The site on this target, a rubrerythrin diiron-binding domain-containing protein from a candidate division WOR-3 bacterium, posed a problem of mixed chemistry. Its largely helical surface set nonpolar side chains among hydroxyls, amides and charges, so a binder had to cover the former without stranding the latter away from water. All structures and binding outcomes here were computed, and no affinity was measured.

Target sequence: MTTDSEILAGLRDAILTEHTGSSFYTIAAENTEDPKGREVFRMLAAEEDLHQRYLKKQYALIAGGRDPDPLAVSDTAALLEGDSPVFSTGIRDRIADAHREMTVLSVGLQLELNTISRYRELAERAGRPGLREFYDQLRTWEEGHARALERQSRLLREAYWDAAGFAPF

Starting minibinder, 80 residues: KMSIRELARAILRHLQSNGDGNNPGIVQVLEAFIFFAGRRSGDPEAARILREALHADPNDEEAIDEILDRAEELFERARR

Co-folded model of the target and the binder:
């Protein structure tokens, strides 16, 4: 049976993880010249900040002896799905920027994949159904981030290959 | 609130705790941060930092801390 001390430690770790992601995406947004790319990073940072707030709320509930609150279904809709912005694909004059942007996206994707794995572990160890559901909802939300980052990376890579002369004849 | 050094360390901890064998993550993370810092810089220190990170033992905490300190100084210098 997972103790409250172990539950609170897991929530603190998750809060640090989300803070790390938010900080990275904030710096990435500040240093990306492409306006559409800046918007992608700003949206990711804003969503990581939302995750932090939800995690801090759960921490306060459990520390106060209350039951955890699963997220409402509407709260788990990723802002980056559907009509979300994508990096500009006209990059022939921006090849050096595109390579840098792909490097930043690769770091972001690795962070999301590790966060997904961590939420899976936290859900398995949650010990309470409401907290397990909460972590599963955050995991699903982060899977949306990973898909968005993979899509952005693929689009930039394909445009980079075309501009660098790797396109078929 | 989080310094570049603190952020880089936090990212590396997350990547290392789930990584297999040699993790090139420190070079990739430093590349991202140096690109942020060196947007307008041709600073040869950036090239030296990346070369040192490429050959660093990821388990040598003192060497990694020294590399991160130099990267943070480069980043702060470029932002001034």
């Amino acid at each position: 049976m997972t103790t409250d001390s172990e539950i609170l430690a897991g929530l603190r770790d998750a809060i640090l993880t989300e803070h790390t992601g938010s900080s990275f995406y904030t710096i990435a947004a500040e240093n990306t010249e492409d306006p559409k790319g800046r918007e992608v990073f700003r949206m990711l940072a804003a969503e990581e900040d939302l995750h932090q707030r939800y995690l801090k709320k759960q921490y306060a509930l459990i520390a106060g002896g209350r039951d955890p609150d699963p997220l409402a279904v509407s709260d788990t809709a990723a802002l980056l799905e559907g009509d979300s912005p994508v990096f500009s694909t006209g990059i022939r004059d921006r090849i050096a920027d595109a390579h840098r942007e792909m490097t930043v996206l690769s770091v972001g994707l690795q962070l999301e994949l590790n966060t997904i794995s961590r939420y899976r572990e936290l859900a398995e160890r949650a010990g309470r159904p409401g907290l397990r559901e909460f972590y599963d909802q955050l995991r699903t939300w982060e899977e949306g981030h990973a898909r968005a980052l993979e899509r952005q990376s693929r689009l930039l890579r394909e445009a980079y290959w075309d501009a660098a002369g790797f396109a078929p004849f | 609130k989080m310094s570049i050094r603190e952020l880089a360390r936090a990212i590396l901890r997350h990547l290392q705790s789930n990584g297999d064998g040699n993790n090139p993550g420190i070079v990739q993370v430093l590349e991202a941060f140096i690109f942020f810092a060196g947007r307008r810089s041709g600073d040869p220190e950036a090239a030296r930092i990346l070369r040192e990170a490429l050959h660093a033992d990821p388990n040598d905490e003192e060497a990694i801390d020294e590399i991160l300190d130099r990267a943070e100084e480069l980043f702060e210098r470029a932002r001034r």

At the start, the binder's first helix laid Leu7 and Ile11 against target Phe24, with His14 on target Thr17 and Thr20. Its second helix placed Phe36 among target Ile27, Ala28, Asn31 and Val104, and Arg39 in a salt bridge with target Glu33.

The first candidate changed binder phenylalanine 36 to tyrosine and was predicted to bind worse. The new ring left target Ile27, Ala28 and Val104, touching Asn31 and Arg100 instead, and the salt bridge to Glu33 disappeared. The added hydroxyl probably suited this mostly nonpolar patch poorly. Binder His14 gained a hydrogen bond to target Thr115, but the starting design stayed ahead.

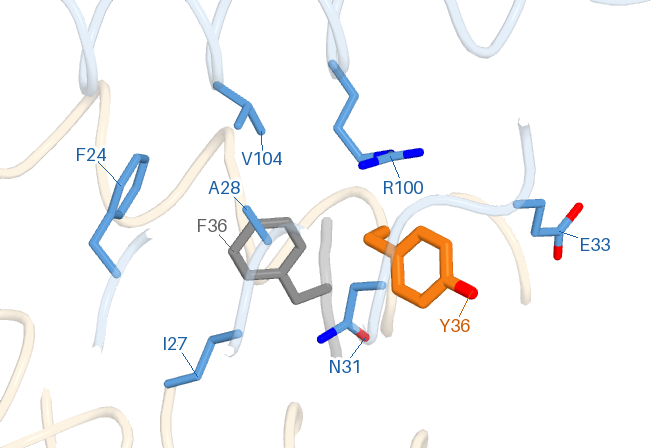
Binder phenylalanine 36 (gray) to tyrosine (orange), with target residues in blue, including Ile27, Asn31, Arg100 and Val104. Throughout, dashed lines are the polar contacts of just the one model drawn; some don't hold up in repeat predictions, and the text doesn't count them.

The next candidate changed isoleucine 4 to tyrosine, histidine 14 to glutamine, phenylalanine 35 to tyrosine and phenylalanine 36 to isoleucine, and its predicted binding was stronger. In the first helix, Tyr4 stayed on target Ile27, while the Gln14 amide added a hydrogen bond to target Thr20. In the second, Tyr35 remained against target Arg100, and Ile36 kept the phenylalanine's partners while also reaching Phe24. The Glu33 salt bridge was lost. No single mutation could be credited, and all four were carried forward in the best design so far.

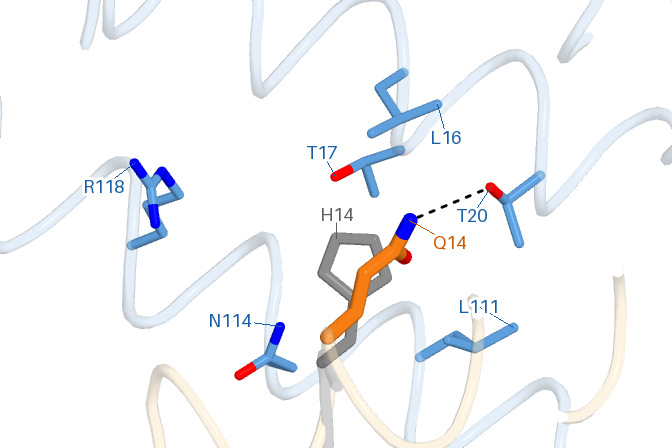
Histidine 14 to glutamine, with target Thr17, Thr20 and Asn114.

Mutating binder leucine 7 to tyrosine was predicted to be highly damaging. Leu7 had nestled among target Thr20, Ser23, Phe24 and Ile27, and the variant could not be docked reliably. A long, rigid ring was probably too much for that space.

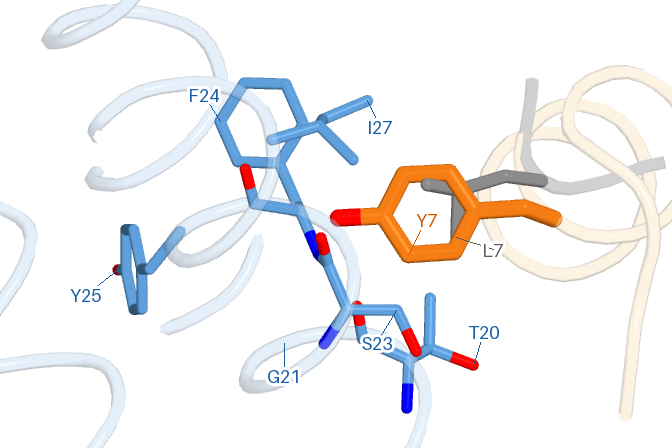
Leucine 7 to tyrosine, overlaid on the earlier pose near target Thr20, Ser23, Phe24 and Ile27.

A candidate combining glutamine 28 to serine, valine 29 to leucine, phenylalanine 33 to tyrosine and tyrosine 35 to leucine was far inferior by the score. These second-helix positions had supplied, respectively, a hydrogen bond to target Gln110 and packing against Val107, the Phe24 and Ile27 pair, and Arg100. No dependable complex emerged. Serine's short reach or a hydroxyl on a nonpolar surface could have contributed, but the effects were inseparable.

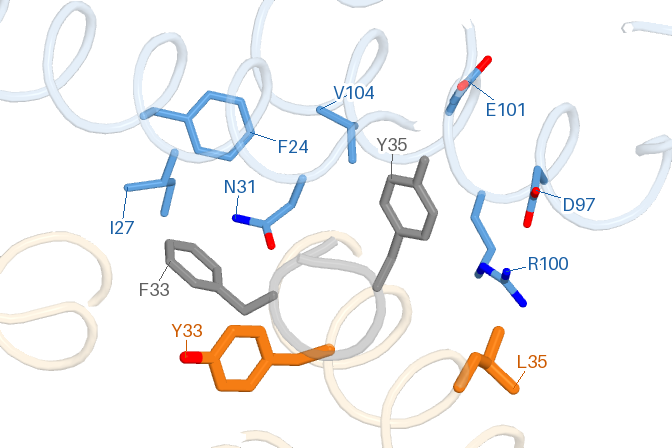
Tyrosine 35 to leucine and phenylalanine 33 to tyrosine, superimposed on the earlier pose near target Phe24, Ile27 and Arg100.

With arginine 39 to lysine, predicted binding was much stronger. In the best design so far, this second-helix arginine had lacked a stable partner, whereas lysine lay against target Glu33 and formed salt bridges with both Glu33 and Asp97. Binder Gln28 also gained a hydrogen bond to target Ser106. Since the charge was unchanged, the compact ammonium group presumably fitted between the carboxylates better than the broad guanidinium. This candidate became the best design so far.

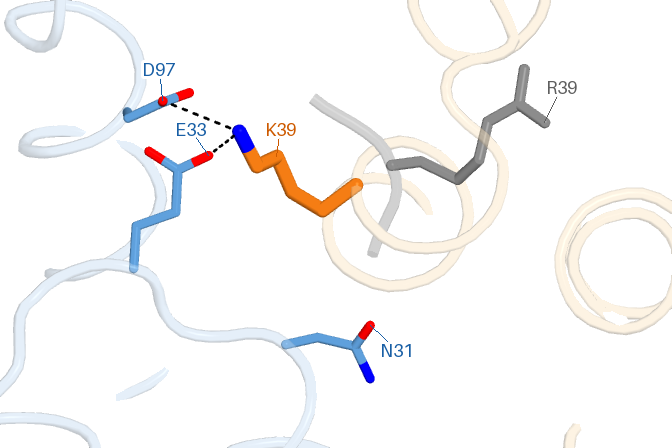
Arginine 39 to lysine, with the old binder overlaid on the new pose beside target Asn31, Glu33 and Asp97.

Methionine 2 to glutamine, alanine 32 to glycine, phenylalanine 33 to methionine and isoleucine 36 to leucine were together predicted to be very harmful. Binder Met2, in a loop, had touched target Thr20, while the three second-helix residues had covered target Phe24, Ile27, Asn31 and Val104. The binder's position became uncertain. Glycine may have loosened the helix, or the reshaped side chains may have fitted less closely.

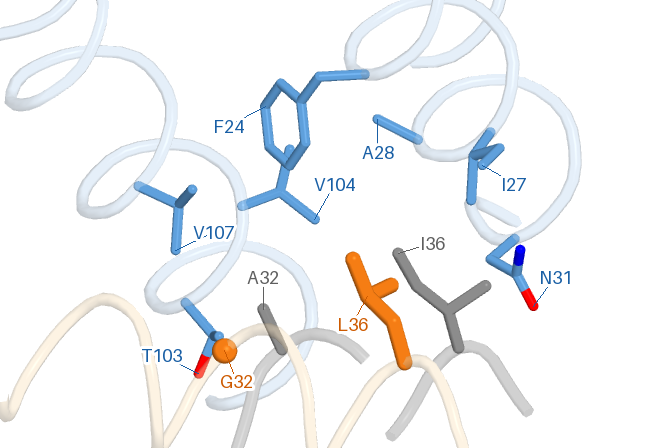
Isoleucine 36 to leucine and alanine 32 to glycine, with target Phe24, Ile27, Asn31 and Val104.

Another candidate carried glutamine 14 to tyrosine, leucine 15 to phenylalanine, glutamine 28 to phenylalanine and lysine 39 to leucine, and was predicted to bind far worse. It removed the binder amides that had bonded to target Thr20, Ser106 and Gln110, along with the charge facing Glu33 and Asp97, and enlarged the residue beside Leu111. No trustworthy arrangement was found, plausibly because polar target groups were left without suitable partners.

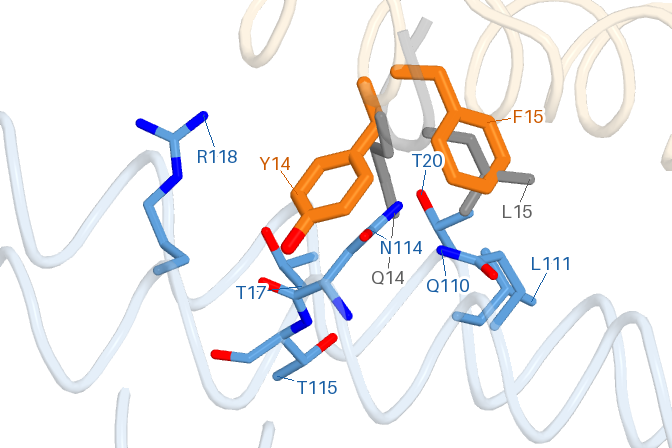
Glutamine 14 to tyrosine and leucine 15 to phenylalanine, with target Thr17, Thr20, Gln110 and Leu111.

Predicted binding was much weaker with glycine 25 to glutamine, glutamine 28 to tryptophan, isoleucine 36 to histidine and lysine 39 to glutamine. The model could not settle on a binding mode. Along the second helix, bulk had been added where Gly25 grazed target Gln110 and Gln28 bonded to it, a polar ring replaced the isoleucine on target Ile27 and Val104, and the salt-bridging charge was gone. Any of these could have mattered.

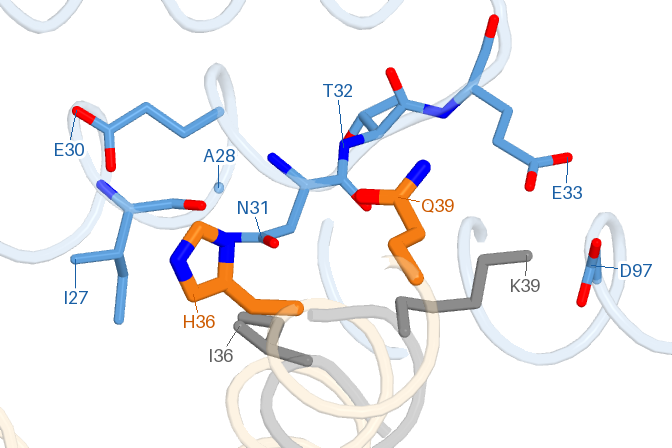
Isoleucine 36 to histidine and lysine 39 to glutamine, placed on the earlier pose near target Ile27, Asn31, Glu33 and Asp97.

Isoleucine 36 to valine, tested alone, was far inferior by the score. Valine kept target Asn31 but no longer reached Ile27 or Val104, and binder Phe33 also lost Ile27. One carbon less apparently left this patch underfilled. Taken with the earlier tyrosine, the result suggested a need for both sufficient reach and a nonpolar tip.

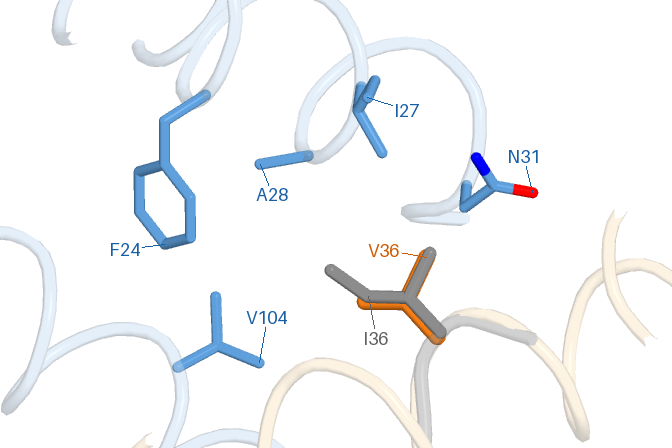
Isoleucine 36 to valine, with target Ile27, Asn31 and Val104.

Changing leucine 15 to tyrosine in the first helix was predicted to be strongly harmful. The ring retained target Gln110 but gave up Leu111. Binder Gln14 also parted from target Thr20, and binder Gln28 lost its hydrogen bond to Ser106, suggesting that the larger side chain disturbed the seating of both helices.

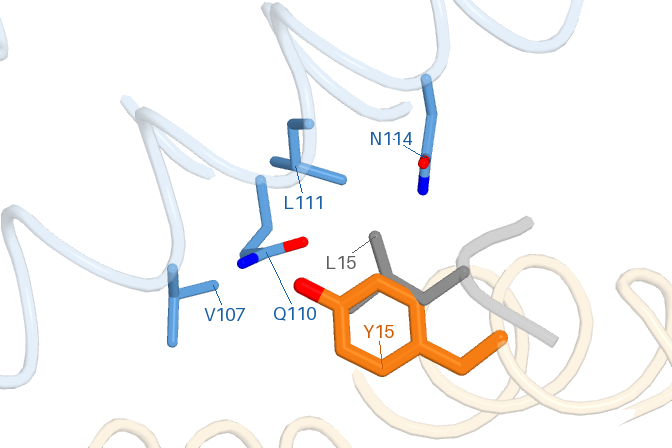
Leucine 15 to tyrosine, with target Val107, Gln110, Leu111 and Asn114.

A candidate with leucine 7 to valine, glutamine 16 to arginine, glutamine 28 to lysine and lysine 39 to arginine was predicted to bind much worse. Binder Val7 fell short of target Thr20, and Lys28 merely brushed the surface where glutamine had made hydrogen bonds. Arg39 left the acidic pair and lay against target Arg100, where like charges would be expected to repel. Position 16 had no lasting contact in either form. The blame could not be apportioned.

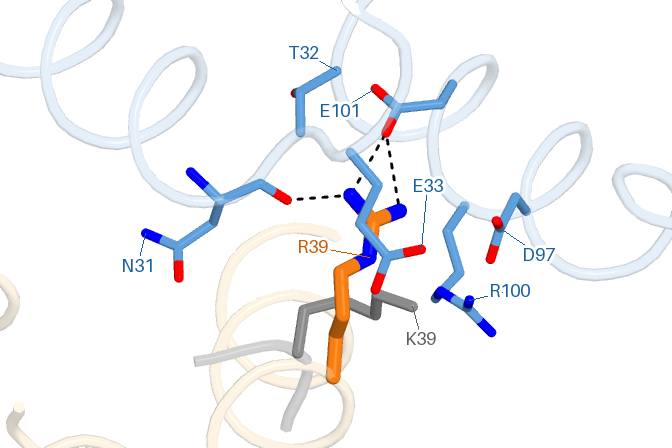
Lysine 39 to arginine, with target Glu33, Asp97 and Arg100.

The combination of isoleucine 11 to alanine, asparagine 18 to alanine, glutamine 28 to lysine and lysine 39 to arginine was predicted to be severely damaging. The alanines trimmed first-helix side chains that had covered target Thr20, Phe24, Leu111 and Asn114, while the other mutations replaced the partners of Ser106, Gln110 and the acidic pair. No credible complex was obtained, perhaps through combined losses of packing and polar pairing.

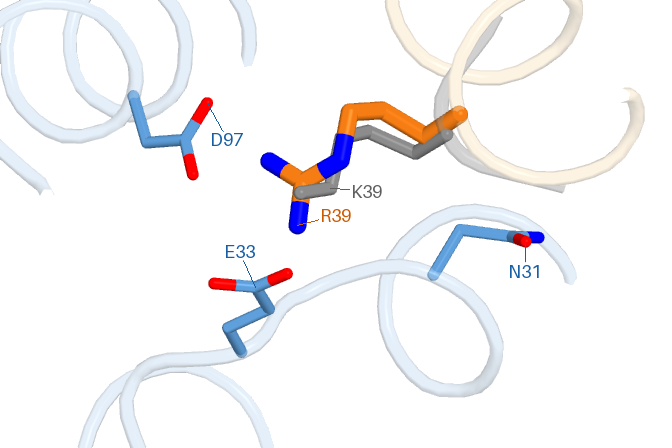
Lysine 39 to arginine, overlaid on the earlier pose near target Asn31, Glu33 and Asp97.

For leucine 74 to glutamate, in the binder's fourth helix, predicted binding was far weaker. Neither side chain had a persistent target contact, so direct interactions did not explain the result. Elsewhere, binder Leu15, Phe33 and Lys39 lost their packing against target Leu111, Ile27 and Glu33, respectively. The new charge may have unsettled the binder's own fold.

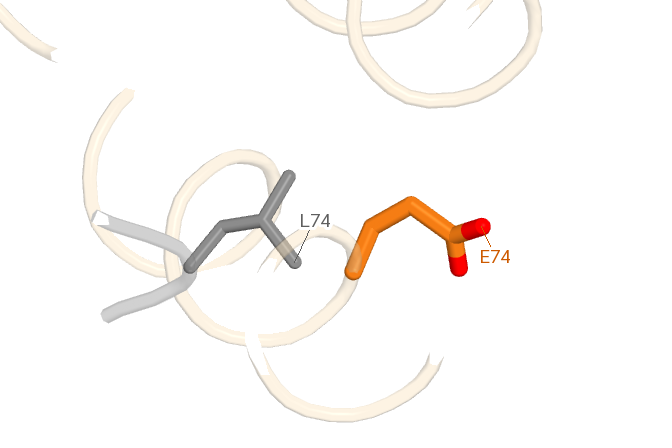
Leucine 74 to glutamate, with the old binder superimposed on the new pose and no target residue near enough to draw.

Leucine 7 to valine, this time on its own, was predicted to bind far worse. Valine held target Ser23, Phe24 and Ile27 but lost Thr20, as did binder Gln14. New packing elsewhere, including binder Ile11 on target Val107, did not compensate. Since tyrosine had also fared badly here, the position appeared to suit leucine's intermediate size.

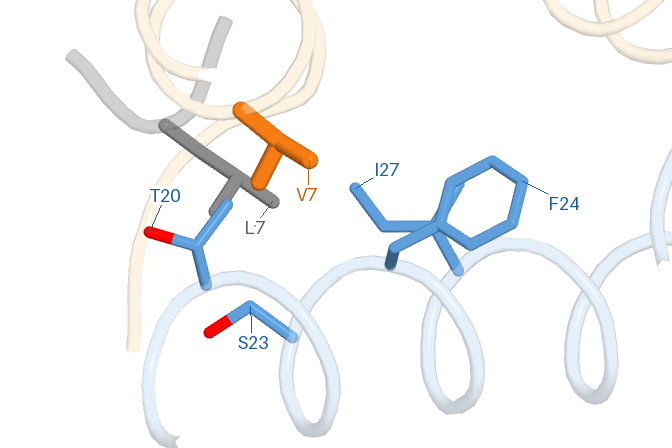
Leucine 7 to valine, with target Thr20, Ser23, Phe24 and Ile27.

A candidate bearing tyrosine 4 to tryptophan, glutamine 14 to tyrosine, alanine 32 to methionine and leucine 50 to histidine was greatly inferior by the score. The original residues had met, respectively, target Ile27, Thr17 and Thr20, Val104 and, only faintly from the third helix, Arg100. The variant's placement was unresolved. Crowding and removal of the amide bonded to Thr20 were possible causes, though neither was isolated.

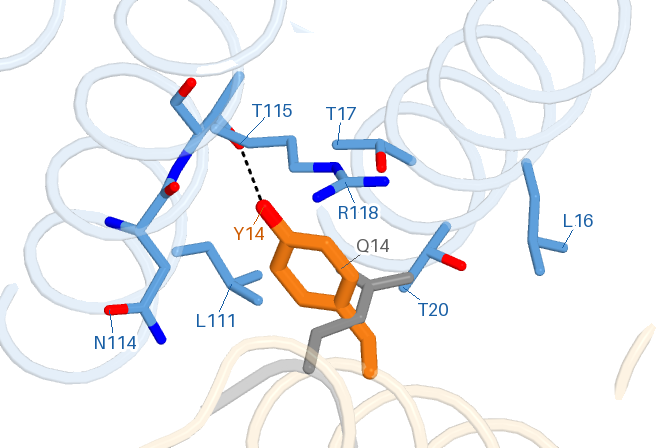
Glutamine 14 to tyrosine, with target Thr17, Thr20 and Asn114.

The best design overall carried isoleucine 4 to tyrosine, histidine 14 to glutamine, phenylalanine 35 to tyrosine, phenylalanine 36 to isoleucine and arginine 39 to lysine. It was predicted to bind far better than the start, with a confidently modelled interface.

Final sequence: KMSYRELARAILRQLQSNGDGNNPGIVQVLEAFIYIAGKRSGDPEAARILREALHADPNDEEAIDEILDRAEELFERARR

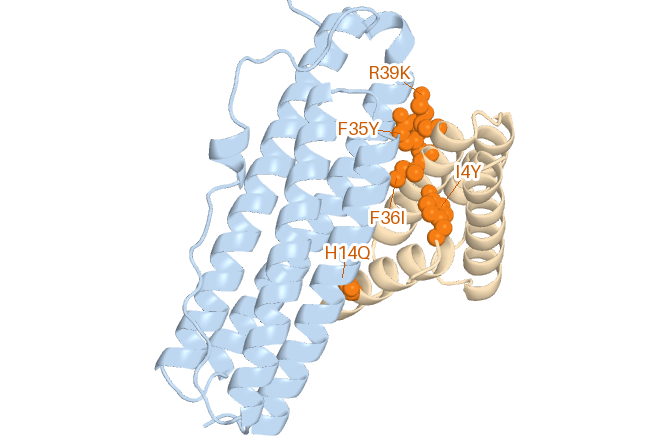
The final complex, with the target in pale blue, the binder in pale orange and the side chains differing from the start as orange spheres.

For this target, the predictions favored closely sized aliphatic side chains at the center of the interface: binder Leu7 against target Thr20, Phe24 and Ile27, Leu15 against Leu111, and Ile36 across Ile27 and Val104. At the edge they favored lysine over arginine at binder position 39, pairing with target Glu33 and Asp97. Less directly, since these positions changed only in groups, they supported binder Ile11 and Phe33 on target Phe24, and glutamines at 14 and 28 to hydrogen-bond with target Thr20 and with Ser106 and Gln110. The changes to avoid, by these predictions, were tyrosine at binder position 7, 15 or 36, shortening to valine at 7 or 36, and glutamate in place of Leu74, even though that residue lay away from the target.